# Editing a minibinder against an actinomycete peptidase

The target was a peptidase from Actinomycetes, possibly a single domain of the enzyme. Its binding site combined a loop rich in hydrophobic and acidic residues with neighbouring helices bearing several arginines.

Target sequence: MRARRRAARGPLALPGPLSPASVPAHRTPREEFDHLVAGVLAPLEKHFDAEPDEVEVVVEDVPLLPADWTDEVPLSNLSRRGDVALVVLYRRPLTDRCTSRVELEDRVWDVVLHRLAEVWQVSPDDLDPR

Starting minibinder, 94 residues: SEERLRRLEELERELERLFREAEEDPERQQEILEEIVRVFKEFMEVAGLEIPPYAQLHVDLVEGGGKPELELMKYYILSAAETVILEERARLAQ

Predicted starting complex, target first:
Amino acid sequence: MRARRRAARGPLALPGPLSPASVPAHRTPREEFDHLVAGVLAPLEKHFDAEPDEVEVVVEDVPLLPADWTDEVPLSNLSRRGDVALVVLYRRPLTDRCTSRVELEDRVWDVVLHRLAEVWQVSPDDLDPR
Amino acid sequence: SEERLRRLEELERELERLFREAEEDPERQQEILEEIVRVFKEFMEVAGLEIPPYAQLHVDLVEGGGKPELELMKYYILSAAETVILEERARLAQ
């Protein structure tokens, strides 16, 4: 069983790298979001070792949807890559719906907890270490 | 160049303003979306890049008189602009 956060720039990725490695003092908005997600996942690491289904948490900027999509833009998605469940977090709608870092952390926590509970078929309360 | 980066940043700020106006004024939404498309095309022209496929779908829909989902269009266009600006900043920093 493994769990990890990963930046996913596959088919939705724009041309060119987003590598500001030569600018040591500043993180990009994507790097800040990745760091926030890592913090959210840290308290949950024991569950990834304990649960039988392999899951990865990945980040994308925007869901790939039809241009005339009529429902709310989703905050996350659950999909699969082979035998691995993918919990995909969408940075743009998540950050757009929040006004502070604390609010964003709480929202990402809630989304992750519920998606993991869905994958492992348990109550979110069973996963919440708090 | 630094001049190009400043222009890209100006256009990105204008895109953000226009999306806020479209969100706040449904009666003028189509008019504002057409302006967003004009500004975004100028942005990509200044950058010297082709519009990415996922943003192009929204551009095509607006130009055909359709009504895209506003939040989704905003996210695709602003993510495209962000990537271009970050690449330009990285290039100037080397």

The binder met this site through its third and fourth helices and the loop between them. Each round edited the best design so far, called the working design. All structures and outcomes here were computed, with predicted interface scores standing in for measured affinities.

## 1. Leu78 to Gln and Ala90 to Gln

In the binder's fourth helix, Leu78 hydrogen-bonded through its backbone to target Arg92, while Ala90 had no consistent partner. With glutamine at both, the design scored far below the start and could not be placed reliably on the target. Glutamine offers the same backbone, so the lost leucine may have supported the binder's own packing, although neither edit was tested alone.

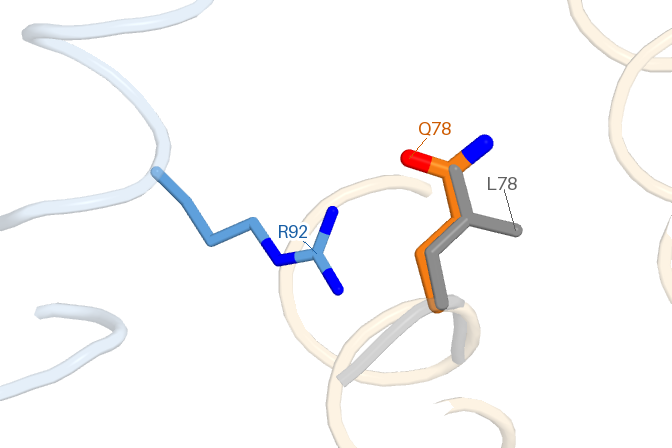
Leu78 to Gln, overlaid on the earlier pose, with the old side chain gray, the new one orange and target Arg92 blue. The close-ups each come from a single predicted structure, whose polar contacts are dashed; the description keeps to bonds found in a majority of the models.

## 2. Tyr75 to Asn

Binder Tyr75, also in the fourth helix, lay against target Val62, Val73, Arg92, Pro93 and Asp96, hydrogen-bonding to the last. The modelled interface deteriorated sharply. Asparagine reached neither Val73 nor Asp96 and was probably too small to span this patch.

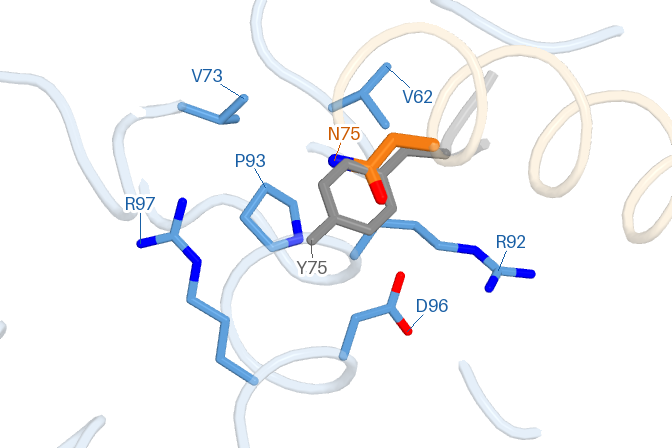
Tyr75 to Asn among target Val62, Val73, Arg92, Pro93 and Asp96.

## 3. Leu61 to Lys and Glu82 to Asp

Leu61 in the third helix rested on target Ala67, and Glu82 in the fourth formed salt bridges with target Arg91 and Arg92. The pair was predicted to weaken binding greatly. Lysine only grazed the target loop, and the shorter aspartate bridged Arg92 alone. Either loss could have mattered.

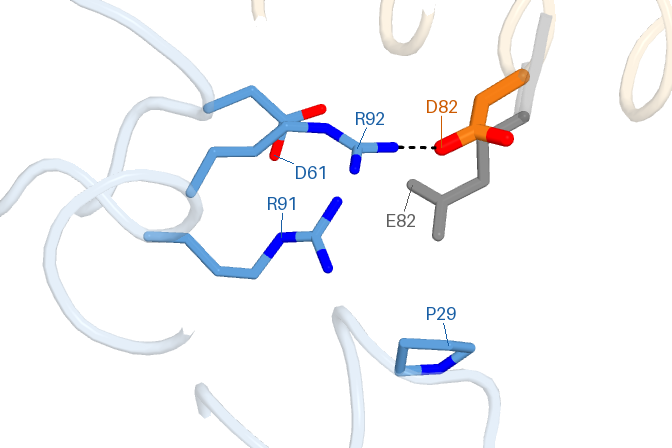
Glu82 to Asp beside target Arg91 and Arg92.

## 4. Tyr54 to Gln and Leu57 to Glu

These third-helix residues had only glancing contacts, Tyr54 with target Leu12 and Leu57 with target Ala67. The modelled interface improved, and both edits entered the working design. Gln54 settled against target Leu64, while Glu57 remained peripheral. The new packing may have helped, as might removing hydrophobic groups that the target scarcely covered.

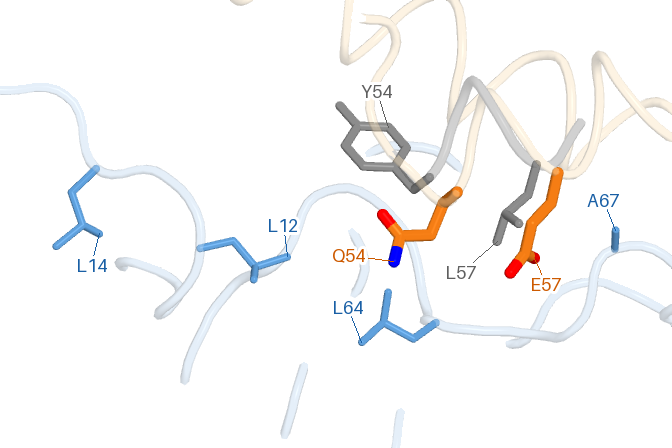
Tyr54 to Gln and Leu57 to Glu with target Leu12, Leu64 and Ala67.

## 5. Ser79 to Asn

Ser79, in the fourth helix, hydrogen-bonded to target Asp61 and Arg92. Asparagine scored above the working design and was kept. It bonded to target Arg30 and Arg91 and lay against Asp61 and Val62. Binder Glu82, Thr83 and Leu86 also picked up Arg30, suggesting that this stretch of helix engaged the arginines more fully.

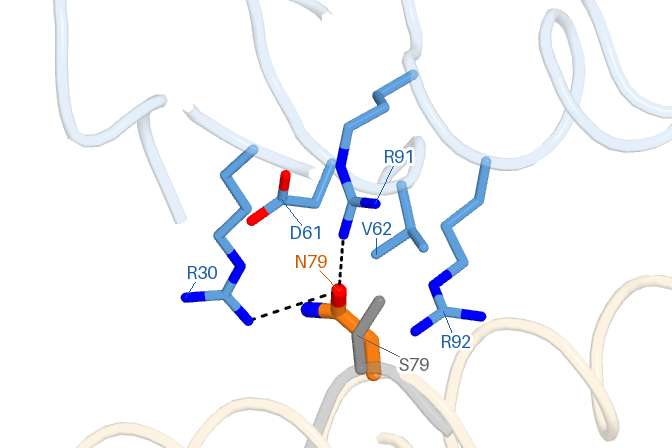
Ser79 to Asn among target Arg30, Asp61, Val62, Arg91 and Arg92.

## 6. Tyr75 to Trp

Binder Tyr75 still spanned the patch from target Val62 to Asp96. Tryptophan was predicted to weaken binding. It retained the same partners and the Asp96 hydrogen bond, but binder residues 82, 83 and 86 lost interactions with target Arg30. Accommodating the larger ring may have nudged the helix.

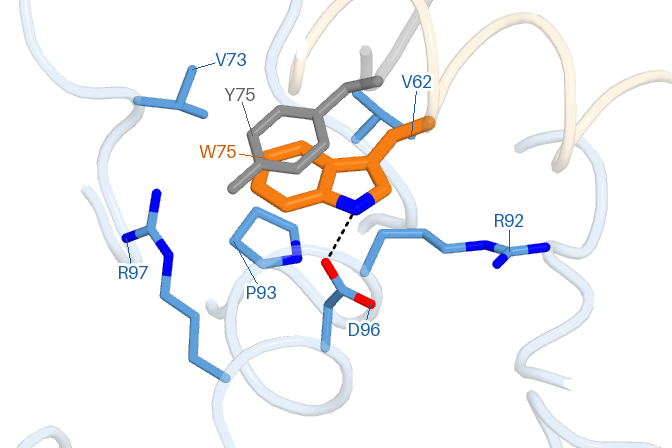
Tyr75 to Trp among target Val62, Val73, Pro93 and Asp96.

## 7. Glu71 to Met and Asn79 to Asp

In the fourth helix, Glu71 bridged target Arg97 but sat near the like-charged Asp96, while Asn79 bonded to target Arg30 and Arg91. The variant scored about level with the working design and was not kept. Methionine made little contact, and aspartate bridged target Arg30, Arg91 and Arg92 while approaching Asp61. Electrostatic gains and losses may have cancelled.

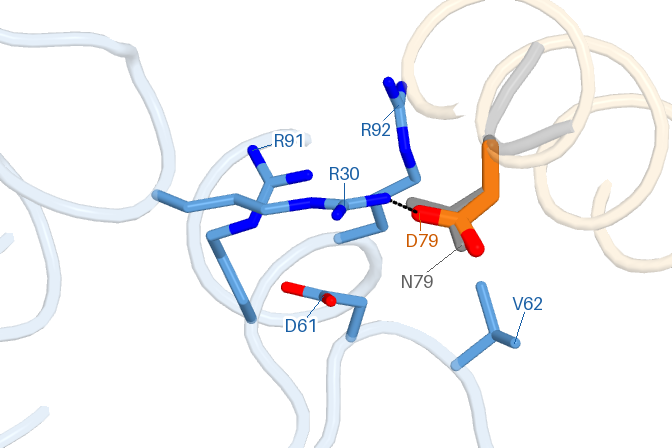
Asn79 to Asp among target Arg30, Asp61, Arg91 and Arg92.

## 8. Glu82 to Arg

Binder Glu82 formed salt bridges with target Arg30, Arg91 and Arg92. On reversing its charge, the modelled interface deteriorated severely, leaving no dependable pose. Repulsion from the three arginines was the likely cause, together with the lost bridges.

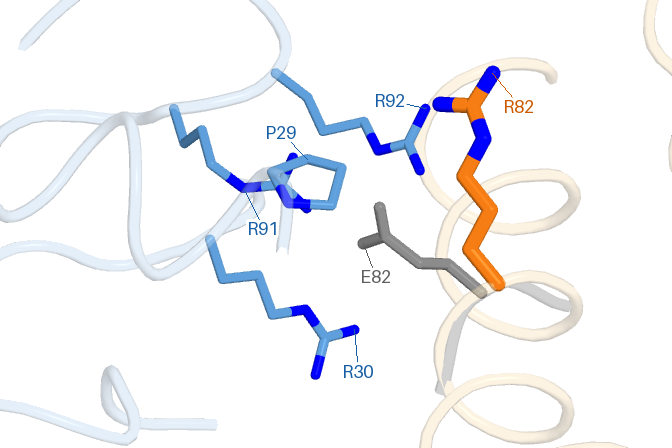
Glu82 to Arg, overlaid on the earlier pose, with target Arg30, Arg91 and Arg92.

## 9. Leu72 to Tyr and Leu86 to Gln

Along the fourth helix, Leu72 touched target Leu65 and Val73, and Leu86 touched target Thr28 and Arg30. This variant scored far below the working design. Tyr72 bonded to the target backbone at Pro63 and Leu65, while binder Tyr76 lost those very bonds, suggesting that the rings competed for space. Gln86 lost Arg30, which may also have contributed.

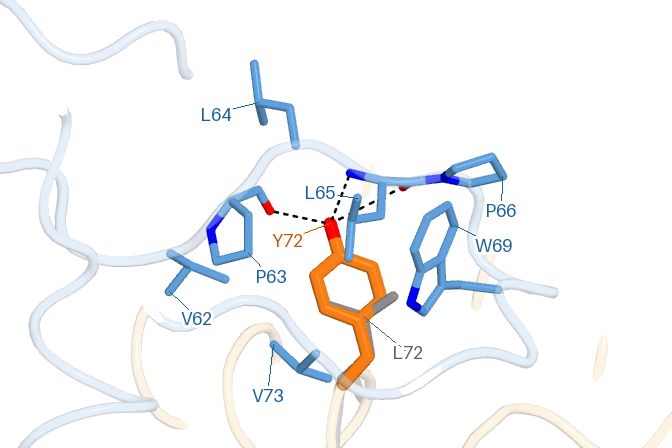
Leu72 to Tyr beside target Val62, Pro63, Leu65 and Val73.

## 10. Glu69 to Met and Glu82 to Leu

Glu69, in the binder's loop, brushed target Trp69 and Val73, while binder Glu82 held the three arginines. The edits were predicted to weaken binding substantially. The pose shifted, with methionine lying along target residues 71 to 73 and leucine scarcely reaching Arg92. The added packing apparently could not replace the salt bridges.

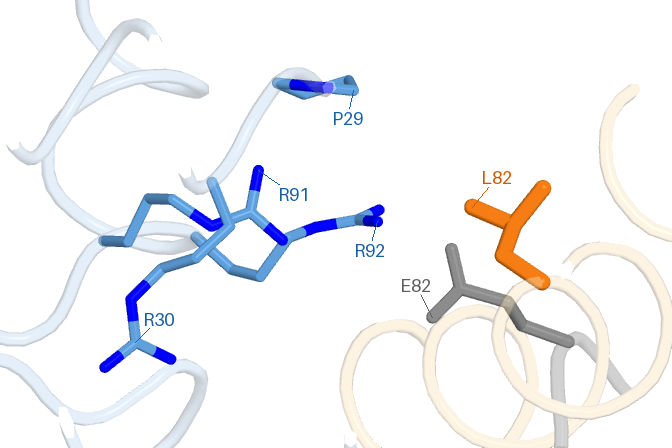
Glu82 to Leu with target Arg30, Arg91 and Arg92.

## 11. Glu82 to Trp and Thr83 to Tyr

Next to binder Glu82 and its salt bridges, Thr83 hydrogen-bonded to target Arg30. With both made aromatic, the modelled interface deteriorated drastically, and the binder's placement became uncertain. Two bulky neutral rings probably suited this charged surface poorly.

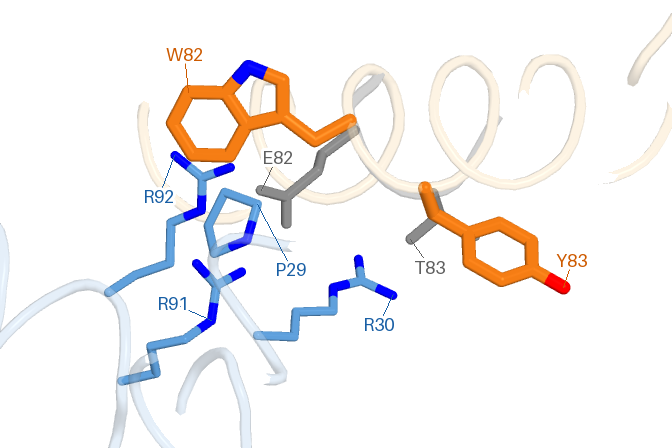
Glu82 to Trp and Thr83 to Tyr, overlaid on the earlier pose, with target Arg30, Arg91 and Arg92.

## 12. Glu82 to Tyr

Here only the binder's arginine-bridging glutamate changed. Tyrosine scored far below it and gave no trustworthy pose. A hydroxyl can form hydrogen bonds, but it presumably could not substitute for a negative charge.

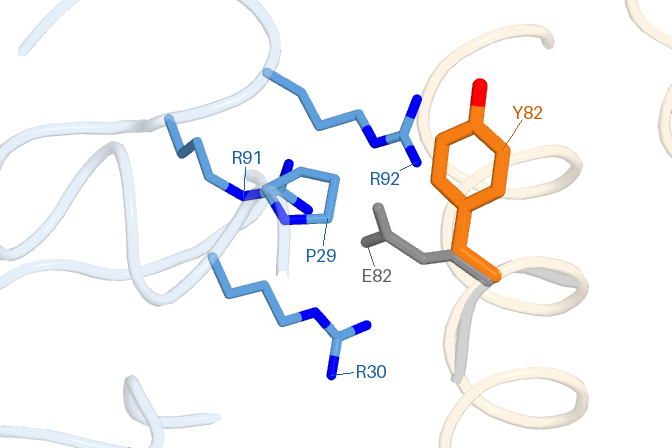
Glu82 to Tyr, overlaid on the earlier pose, with target Arg30, Arg91 and Arg92.

## 13. Glu82 to Trp and Leu86 to Phe

Binder Glu82 faced the arginines, and Leu86, one turn along, lay on target Thr28 and Arg30. The pair was predicted to weaken binding greatly, and no reliable complex emerged. Given the single edits at 82, losing the glutamate could have sufficed, leaving phenylalanine's effect unknown.

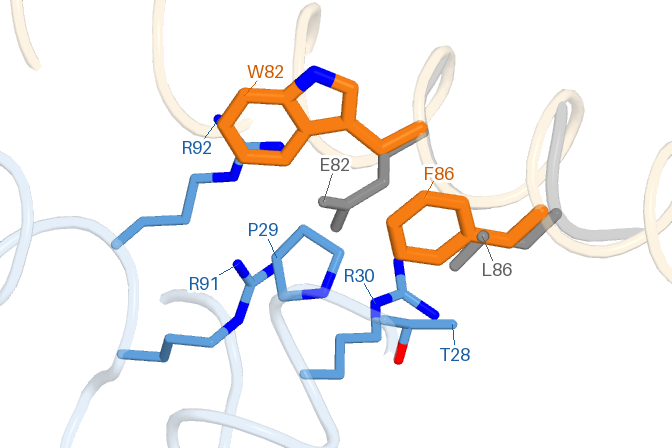
Glu82 to Trp and Leu86 to Phe, overlaid on the earlier pose, with target Thr28, Arg30, Arg91 and Arg92.

## 14. Leu72 to Phe and Leu78 to Trp

Binder Leu72 nestled against target Leu65 and Val73, and the backbone of binder Leu78 bonded to target Arg92. The modelled interface deteriorated steeply, with a pose too uncertain to interpret. Crowding by either ring was plausible, but the contacts could not establish it.

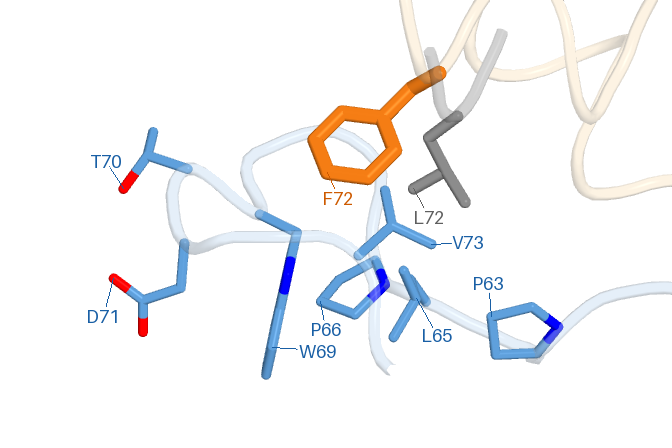
Leu72 to Phe near target Leu65, Trp69 and Val73.

## 15. Tyr75 to Lys and Tyr76 to Leu

Binder Tyr75 covered the patch around target Pro93, while its neighbour Tyr76 touched target Val62 and bonded to the backbone of Pro63 and Leu65. The double replacement scored far below the working design and could not be positioned with confidence. Round 2 suggested that losing the ring at 75 could account for much of this.

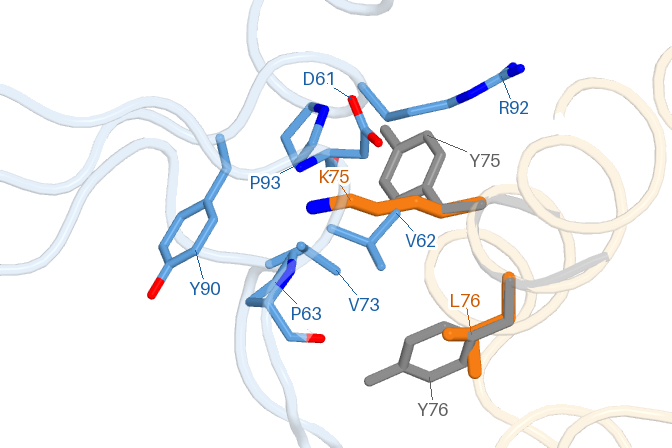
Tyr75 to Lys and Tyr76 to Leu, overlaid on the earlier pose, with target Val62, Pro63, Val73 and Pro93.

## 16. Glu69 to Asn and Tyr76 to Val

Binder Glu69 only skimmed target Trp69 and Val73, whereas Tyr76 bonded to the target backbone at Pro63 and Leu65. Together the edits were predicted to strengthen binding, and both joined the working design.

Asn69 lay against target Trp69, bonded to the backbone of Trp69 and Asp71, and made a backbone-to-backbone bond with Ala67. Val76 hardly reached target Val62, but binder Gln54 and Glu57 gained bonds to the target backbone at Pro63 and Ala67, respectively. The smaller side chains may have let the target loop settle closer, though neither edit could be credited separately.

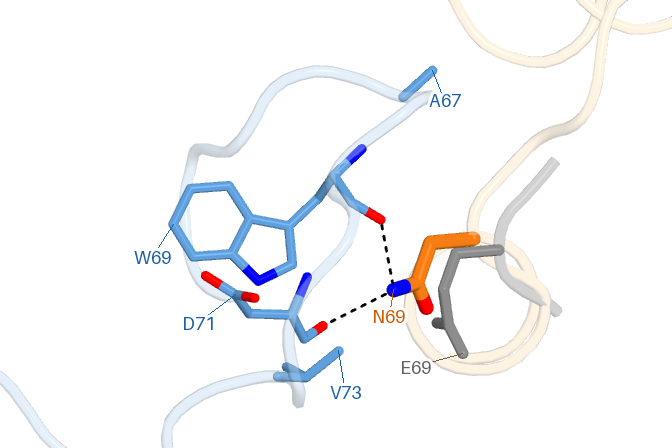
Glu69 to Asn beside target Ala67, Trp69 and Asp71.

## 17. Glu57 to Gln and Lys67 to Glu

Binder Glu57 rested on target Pro66 and Ala67, bonding to the latter's backbone, and Lys67 in the binder's loop grazed target Asp68. Predicted binding was essentially unchanged, so the working design stood. Both new residues made only light contact, suggesting that the bond from position 57 was dispensable.

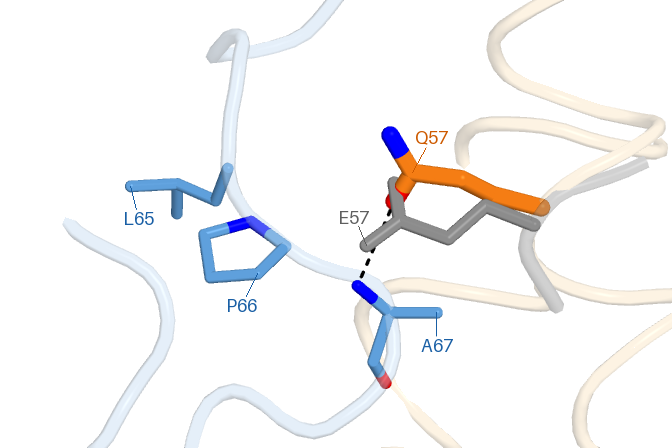
Glu57 to Gln near target Leu65, Pro66 and Ala67.

## 18. Asn69 to Tyr and Asn79 to Trp

Binder Asn69 held the target loop's backbone, and Asn79 by now bonded to target Arg91 and Arg92. The modelled interface deteriorated greatly. Tyrosine touched target Trp69 and Val73 without the backbone bonds, and tryptophan bonded to Asp61 in place of the arginines. Losing either set of polar contacts could have explained the fall.

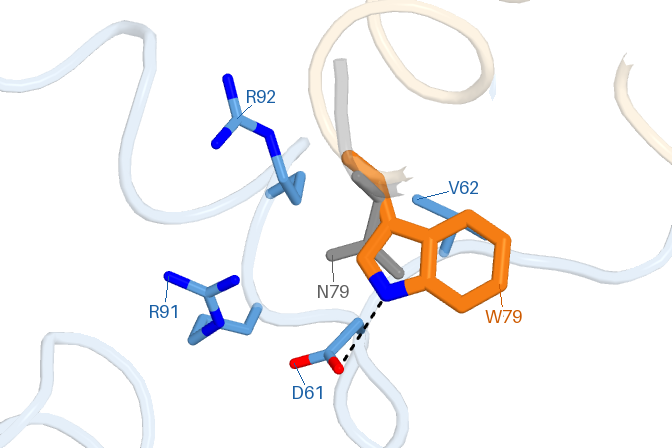
Asn79 to Trp among target Asp61, Val62, Arg91 and Arg92.

## The final design and what the target wants

The best design came from round 16. It carried Tyr54 to Gln, Leu57 to Glu, Glu69 to Asn, Tyr76 to Val and Ser79 to Asn, and scored far above the start, with a confidently predicted interface.

Final sequence: SEERLRRLEELERELERLFREAEEDPERQQEILEEIVRVFKEFMEVAGLEIPPQAQEHVDLVEGGGKPNLELMKYVILNAAETVILEERARLAQ

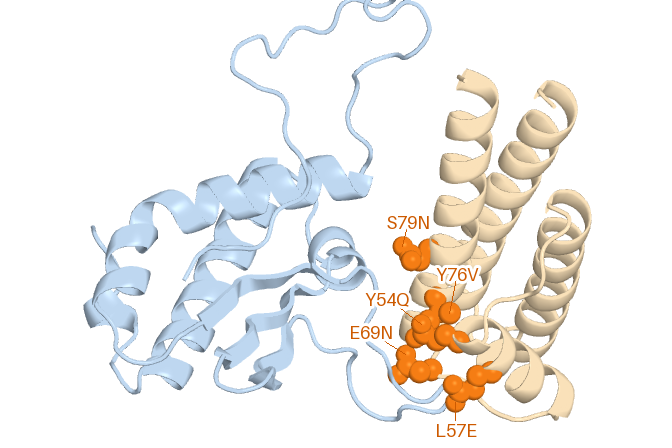
The final complex, with the target pale blue, the binder pale orange and side chains differing from the start as orange spheres.

The predictions favored two anchors on the binder's fourth helix: glutamate at 82, reaching target Arg91 and Arg92, and tyrosine at 75, covering target Val62, Val73 and Pro93 while bonding to Asp96. Between them, asparagine was preferred to serine at 79, and aspartate was tolerated in a paired edit. Binder Glu71 and Lys74 supplied further salt bridges to target Arg97 and Asp96.

Along the target loop, the predictions favored modest polar side chains able to bond to its backbone, such as binder Gln54 and Asn69, which arrived with Glu57 and Val76, respectively. Leucines at 61, 72, 78 and 86 appeared worth retaining, although each was changed only in a pair. The models argued against removing or reversing the charge at 82, against shrinking or enlarging Tyr75 and, less directly, against shortening Glu82 or putting bulky rings in place of the asparagines at 69 and 79.